A methionine on a strand of the Burkholderia inclusion body protein is the most distinctive residue of this site, offering a flexible, oily side chain to a binder. Around it lie tyrosines, other nonpolar residues and loops bearing acidic groups.

Target sequence: MATINILVAVNVANAVTESTNNGQNVANYVYMMDDVIVDDINKPNTTEGTDELLTYCNSGDTLRWTVYSIDPDQHVKITGITGEILKKLNFEPSADNNAQTVWSGTVQGIGDKVQYSLQLLLNNHTPGCFDPHVTSTYGTSAKR

The starting design is a helical minibinder of 82 residues: SIKTKEEQKKEFLDIIEKYEKSDSKKEKLELIERMGNSIKEAIDAVQKGHKEFTPLVEIGFEIKRALNAGATNFDELKKMLQ

Predicted starting complex, target first:
Amino acid sequence: MATINILVAVNVANAVTESTNNGQNVANYVYMMDDVIVDDINKPNTTEGTDELLTYCNSGDTLRWTVYSIDPDQHVKITGITGEILKKLNFEPSADNNAQTVWSGTVQGIGDKVQYSLQLLLNNHTPGCFDPHVTSTYGTSAKR
Amino acid sequence: SIKTKEEQKKEFLDIIEKYEKSDSKKEKLELIERMGNSIKEAIDAVQKGHKEFTPLVEIGFEIKRALNAGATNFDELKKMLQ
């Protein structure tokens, strides 16, 4: 059982403009990475550094998201986590702090490329979202 | 103890240059991990009030994306670090 930390960095000003003008999917202005160590040198995680991060974990692991505004004068928080993850992995996410910049939940199931949606509030007024993935197995935790 | 913006730029450039020269998939994976750690350092600096690091956060993610994709040309990214 491990905690997998997922870092979410957002270009908030551009995401606000995108959400206002072109719809709430702000994927182009989101950068993600996690602390899962790649253990197969022939299969790098090509999703890291993108908005479509695929995070590998085991059933029983905790996923913890921390969201940052790249520009420290802008603000971002997570307002919800939805998607296939809730039912397929019996996942009950919750905010870990009052600022809603840290969220976590425990994975309680297995599944391949299980979709979730991170719901964001940008500068306390503009909604945004994007859809990453999780693969959960009974395999060895990459962090351990 | 406190890394400067210029030292962070040099770290990014060193990772790129070693990646470009490497024929080892293992070394390339290690450089990708080192890149991730370097991005975290830049984010930490921004969060501690060092706003001069802000452009390096996005550039760092773009570099990591290119490394993960197996890119062979880094001229544009190196230019962004000038």

All structures and outcomes here are computed, not measured, so real binding may differ. The binder meets the target with its second and third helices. Each new design makes one mutation in the parent, meaning the best design so far, and is compared with it.

What does V46->Y do, putting an aromatic ring in place of a valine on the binder's second helix?

Result: Predicted binding is weaker, and the valine stays. V46 rests against target P72. Tyrosine keeps that contact and reaches target D71, but the salt bridge between binder K51 and target D73 disappears. The larger side chain may disturb the fit of this loop.

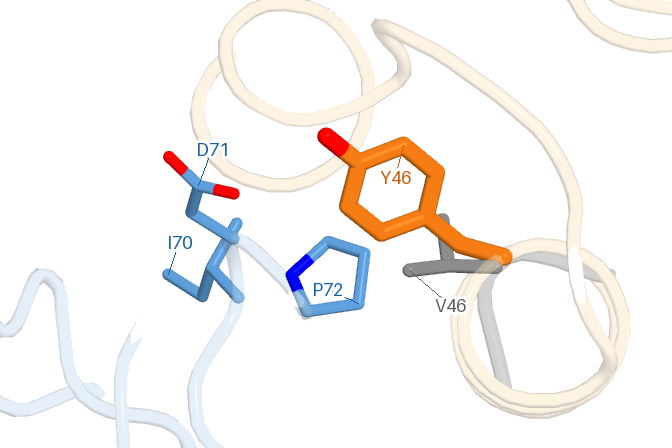
V46->Y beside target I70, D71 and P72, with the old side chain in gray, the new one in orange and target residues in blue. Here and below, any dashes link polar atoms that lie close in one sampled model; the description keeps to bonds found in a majority of the models.

How does a charge reversal on the third helix, E58->R, fare?

Result: The design is far less likely to bind, by the model, and is set aside. Binder E58 hydrogen bonds to target N11 and Y31 and lies against both, as well as target I70. Arginine only grazes N11 and I70. Its side chain donates hydrogen bonds where glutamate accepts them, which probably suits these partners poorly.

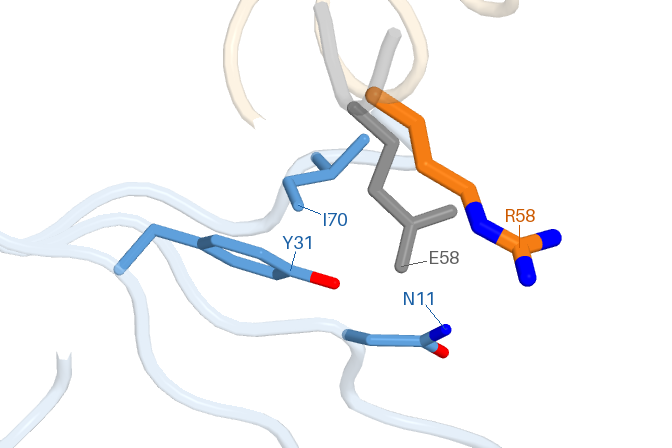
E58->R with target N11, Y31 and I70.

What happens when F61->W enlarges a ring on the third helix?

Result: Computed binding goes down sharply, so phenylalanine remains. Binder F61 sits on target A9, Y31 and M33, the methionine introduced above. The model cannot place the tryptophan variant reliably, so its contacts are unknown. Crowding against the strands is plausible, but only a guess.

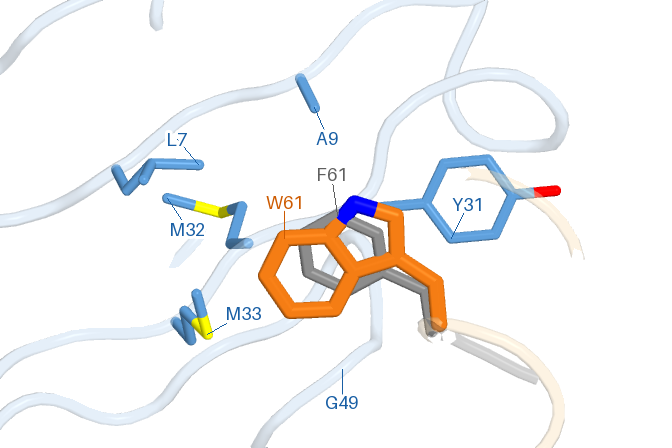
F61->W laid onto the parent's pose, among target L7, A9, Y31 and M33.

How does the target respond to K40->W, on the second helix?

Result: Predicted affinity is lower, and the lysine is kept. Binder K40 touches target M33. Tryptophan touches both M33 and target L7, while binder K64 gains packing against target E48. These added contacts do not explain the decline.

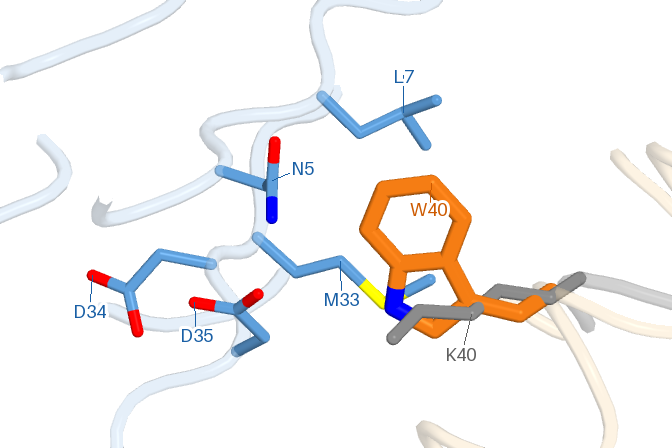
K40->W near target L7, M33 and D34.

What if E58->M replaces the third helix's glutamate with a flexible, nonpolar side chain?

Result: The mutation is predicted to be strongly deleterious and is dropped. The hydrogen bonds to target N11 and Y31 vanish, and methionine merely brushes Y31. Contacts shift elsewhere too: binder V57 leaves target I70, for example, while binder K40 reaches target L7. The missing polar bonds are the likeliest cause.

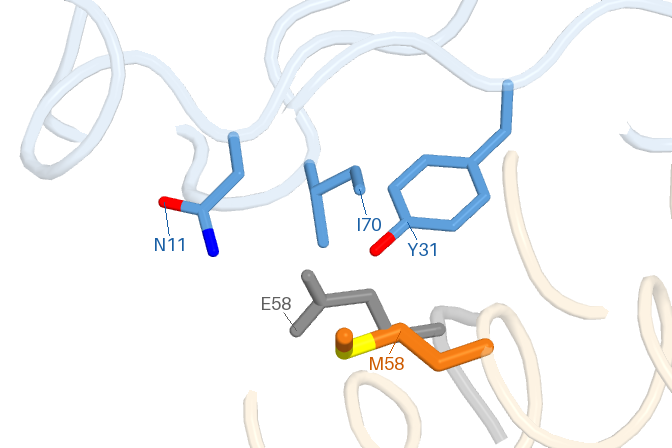
E58->M alongside target N11, Y31 and I70.

What comes of V46->R, which brings a positive charge on the second helix near the target's aspartates?

Result: Computed binding goes down, leaving the parent unchanged. Arginine retains valine's contact with target P72 and forms a salt bridge with target D71. However, binder E58 loses its packing against target N11 and I70. As with tyrosine, reaching D71 seems to carry a cost elsewhere.

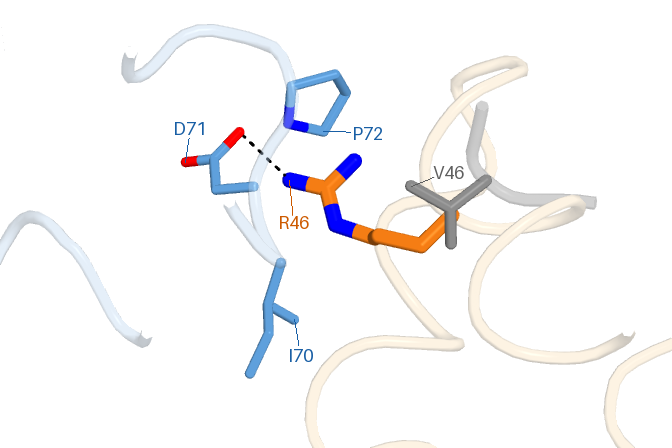
V46->R at the target loop holding I70, D71 and P72.

Farther along the third helix, what is the effect of N68->M?

Result: Predicted binding is much weaker, so asparagine stays. Binder N68 hydrogen bonds to the backbone of target E48, whereas methionine simply leans on target N45 and E48. Binder E58 also loses its hydrogen bond to target Y31, and binder L29 parts from target V38. The polar link may help hold the helix in position.

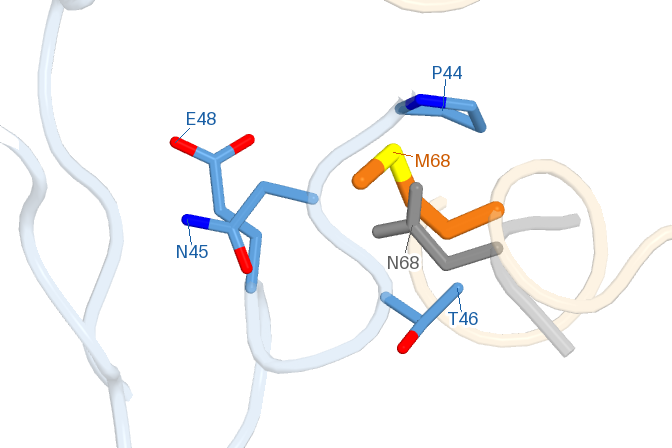
N68->M beside target P44, N45, T46 and E48.

Does K25->Y, early in the second helix, make a difference?

Result: It is predicted to be roughly neutral and is not carried forward. Lysine and tyrosine both lie against target I41. Other contacts come and go, with binder E33 meeting target I37 and binder K26 leaving I41. Either a ring or lysine's hydrocarbon stem appears able to cover this isoleucine.

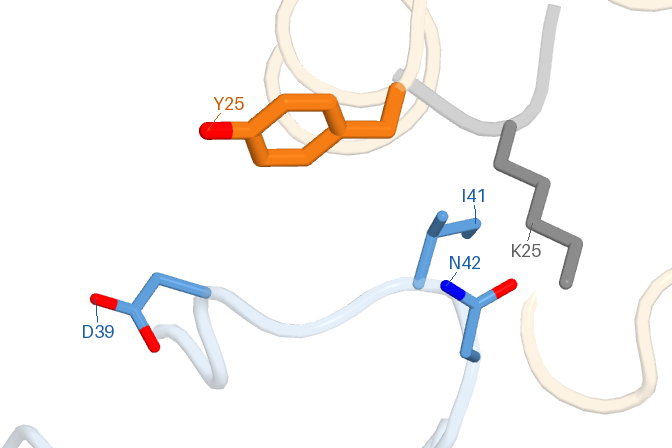
K25->Y with target D39, I41 and N42.

What follows when R65->K exchanges one positive residue for another on the third helix?

Result: Predicted affinity is higher, and this design becomes the parent. Arginine touches target T50 and hydrogen bonds to the backbone of target G49. Lysine keeps only the T50 contact, and binder L29 loses touch with target V38. A slimmer side chain might sit more easily here, but the contacts do not account for the gain.

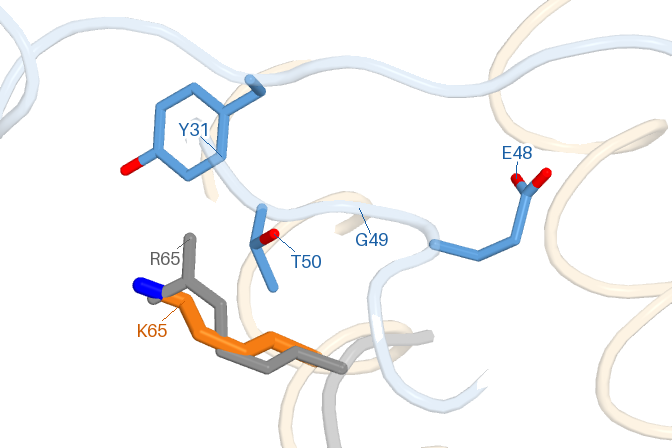
R65->K near target Y31, G49 and T50.

With K65 in place, how does the neighbouring mutation K64->N turn out?

Result: By the model, this design is less likely to bind, and the parent stands. Binder K64 lies along target M33 and forms a salt bridge with target E48. The short, neutral asparagine hardly reaches either, and binder N68 loses its hydrogen bond to the E48 backbone. Asparagine seems to give up the charge pair without supplying packing in return.

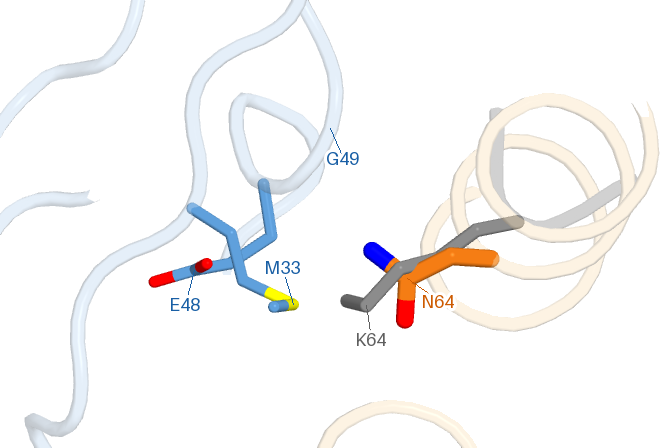
K64->N facing target M33, E48 and G49.

What does E58->Q do, keeping the shape of this third-helix side chain while removing its charge?

Result: Predicted affinity is far lower, so glutamate is retained. Glutamine still touches target Y31, but makes no hydrogen bond to it or to target N11, and loses contact with target I70. Together with arginine and methionine, it suggests that the carboxylate itself matters.

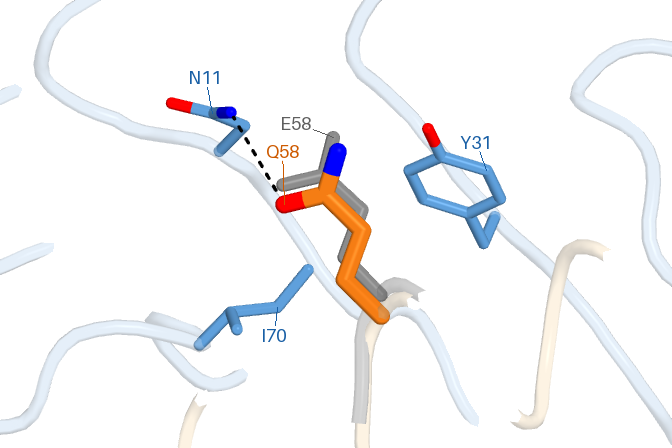
E58->Q next to target N11, Y31 and I70.

How does a polar ring fare on the third helix, with K64->H?

Result: The mutation is predicted to be deleterious and is not kept. Histidine contacts target M33 and E48 but lacks lysine's salt bridge. Hydrogen bonds from binder E58 to target N11 and from binder N68 to the target E48 backbone also go. The rigid ring may nudge the helix out of position.

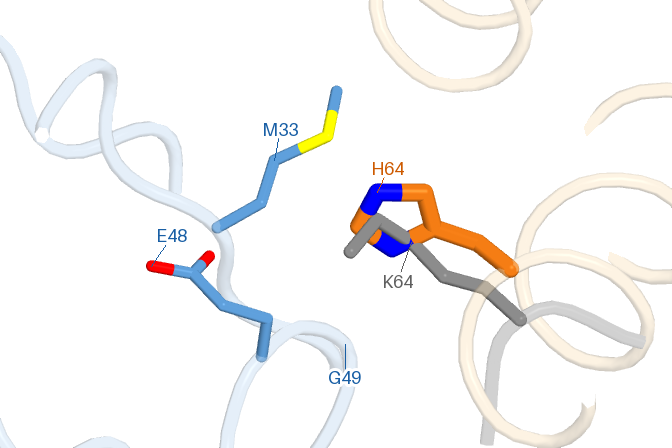
K64->H among target M33, E48 and G49.

What happens when G36->K adds a long, charged side chain to the second helix?

Result: Predicted binding is stronger, making this the new parent. Glycine scarcely meets target M33. Lysine lies across it, hydrogen bonds to the backbone of target D34 and V36, and forms a salt bridge with target E48. Among other shifts, binder T54 gains a hydrogen bond to the target I70 backbone, binder E62 loses one to target Y31, and binder K64 leaves M33. Lysine probably fills vacant space, matching its stem to the methionine and its charged tip to nearby oxygens.

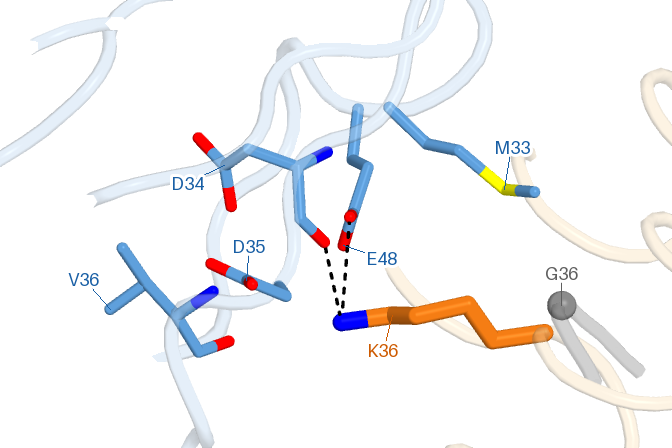
G36->K with target M33, D34, V36 and E48.

In a parent carrying K36 and K65, what is the effect of E33->L on the second helix?

Result: Computed binding goes down, and glutamate stays. Binder E33 only skims target I37, and leucine finds no lasting contact. Binder Q47 and T54 lose hydrogen bonds to the backbone of target S69 and I70, although binder N68 gains one to that of target E48. A nonpolar side chain may be unfavorable here with nothing to bury it.

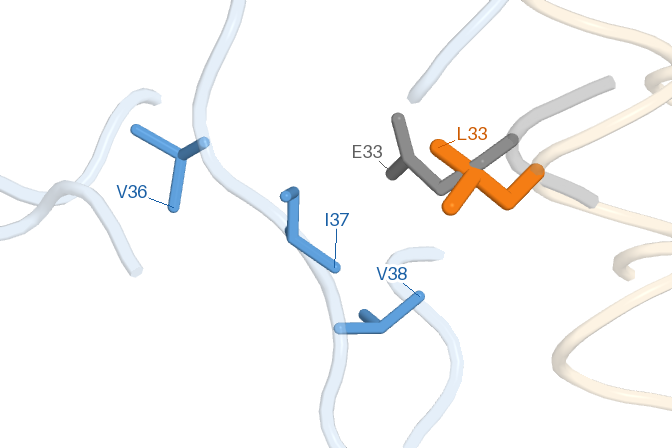
E33->L near target V36, I37 and V38.

What if K64->L puts a nonpolar residue in place of this third-helix lysine?

Result: The design is more likely to bind, by the model, and takes over as parent. By now, binder K64 offers only a salt bridge to target E48. Leucine instead nestles against target M33, E48 and G49, while binder K40 leaves M33 and binder N68 loses a hydrogen bond to the target N45 backbone. Leucine probably suits this surface better than polar asparagine or histidine. Those were tested before binder K36 also paired with E48, however, so the benefit may depend on K36.

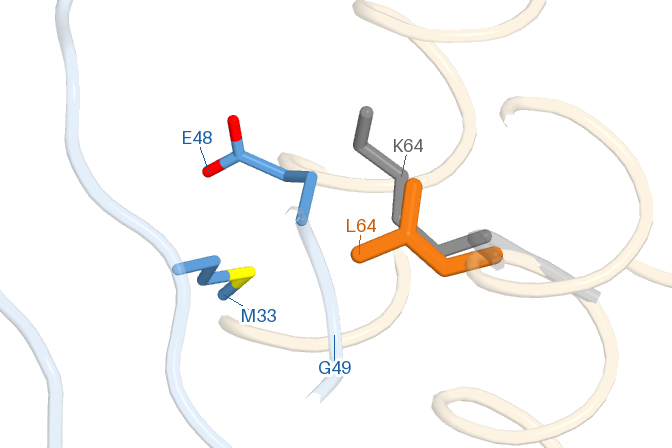
K64->L against target M33, E48 and G49.

How does V46->I fare, adding a single carbon on the second helix?

Result: Predicted affinity is about the same, and the parent keeps valine. Both side chains rest on target P72. Compact, branched residues appear to fit here more readily than the larger tyrosine or arginine.

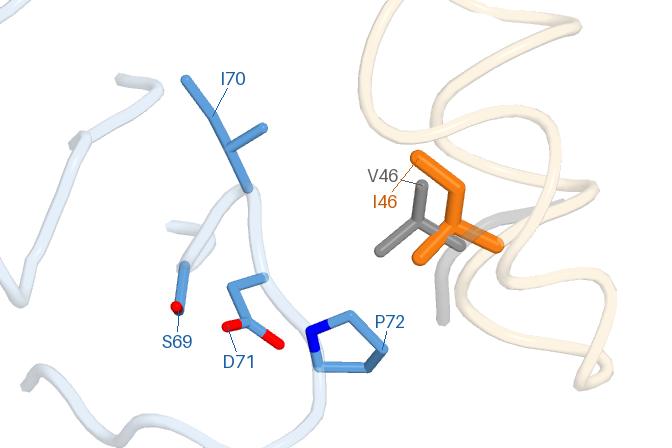
V46->I beside target S69, I70, D71 and P72.

The best design overall combines G36->K, K64->L and R65->K. Its predicted binding is far stronger than that of the starting design, and its interface is modelled with confidence.

Final sequence: SIKTKEEQKKEFLDIIEKYEKSDSKKEKLELIERMKNSIKEAIDAVQKGHKEFTPLVEIGFEILKALNAGATNFDELKKMLQ

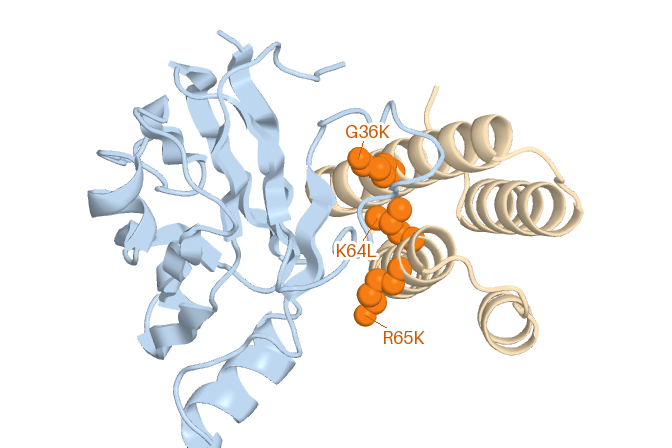
The whole final complex, with the target in pale blue, the binder in pale orange and the side chains from G36->K, K64->L and R65->K as orange spheres.

The predictions favor a binder that surrounds target M33 with nonpolar surface, supplied here by binder I39, F61, L64 and the stem of K36. The tip of that lysine pairs with target E48 and the target D34 backbone, and leucine at binder position 64 is favored in its company. Binder position 58 calls for glutamate, which hydrogen bonds to target N11 and Y31. Near the target loop from N45 to T50, the model prefers lysine to arginine at binder position 65, and strongly prefers asparagine to methionine at 68.

Around this center, binder I43 covers target L7 and Y68, binder T54 and V57 meet target I70, and binder K51 pairs with target D73, though none of these was varied. Valine or isoleucine suits binder position 46, and lysine or tyrosine serves at 25. The predictions argue against replacing binder E58, and against tryptophan at 40 or 61, long or bulky residues at 46, asparagine or histidine at 64, and leucine at 33. They also favor judging each new contact by what happens across the whole interface, since a local gain often comes with a loss elsewhere.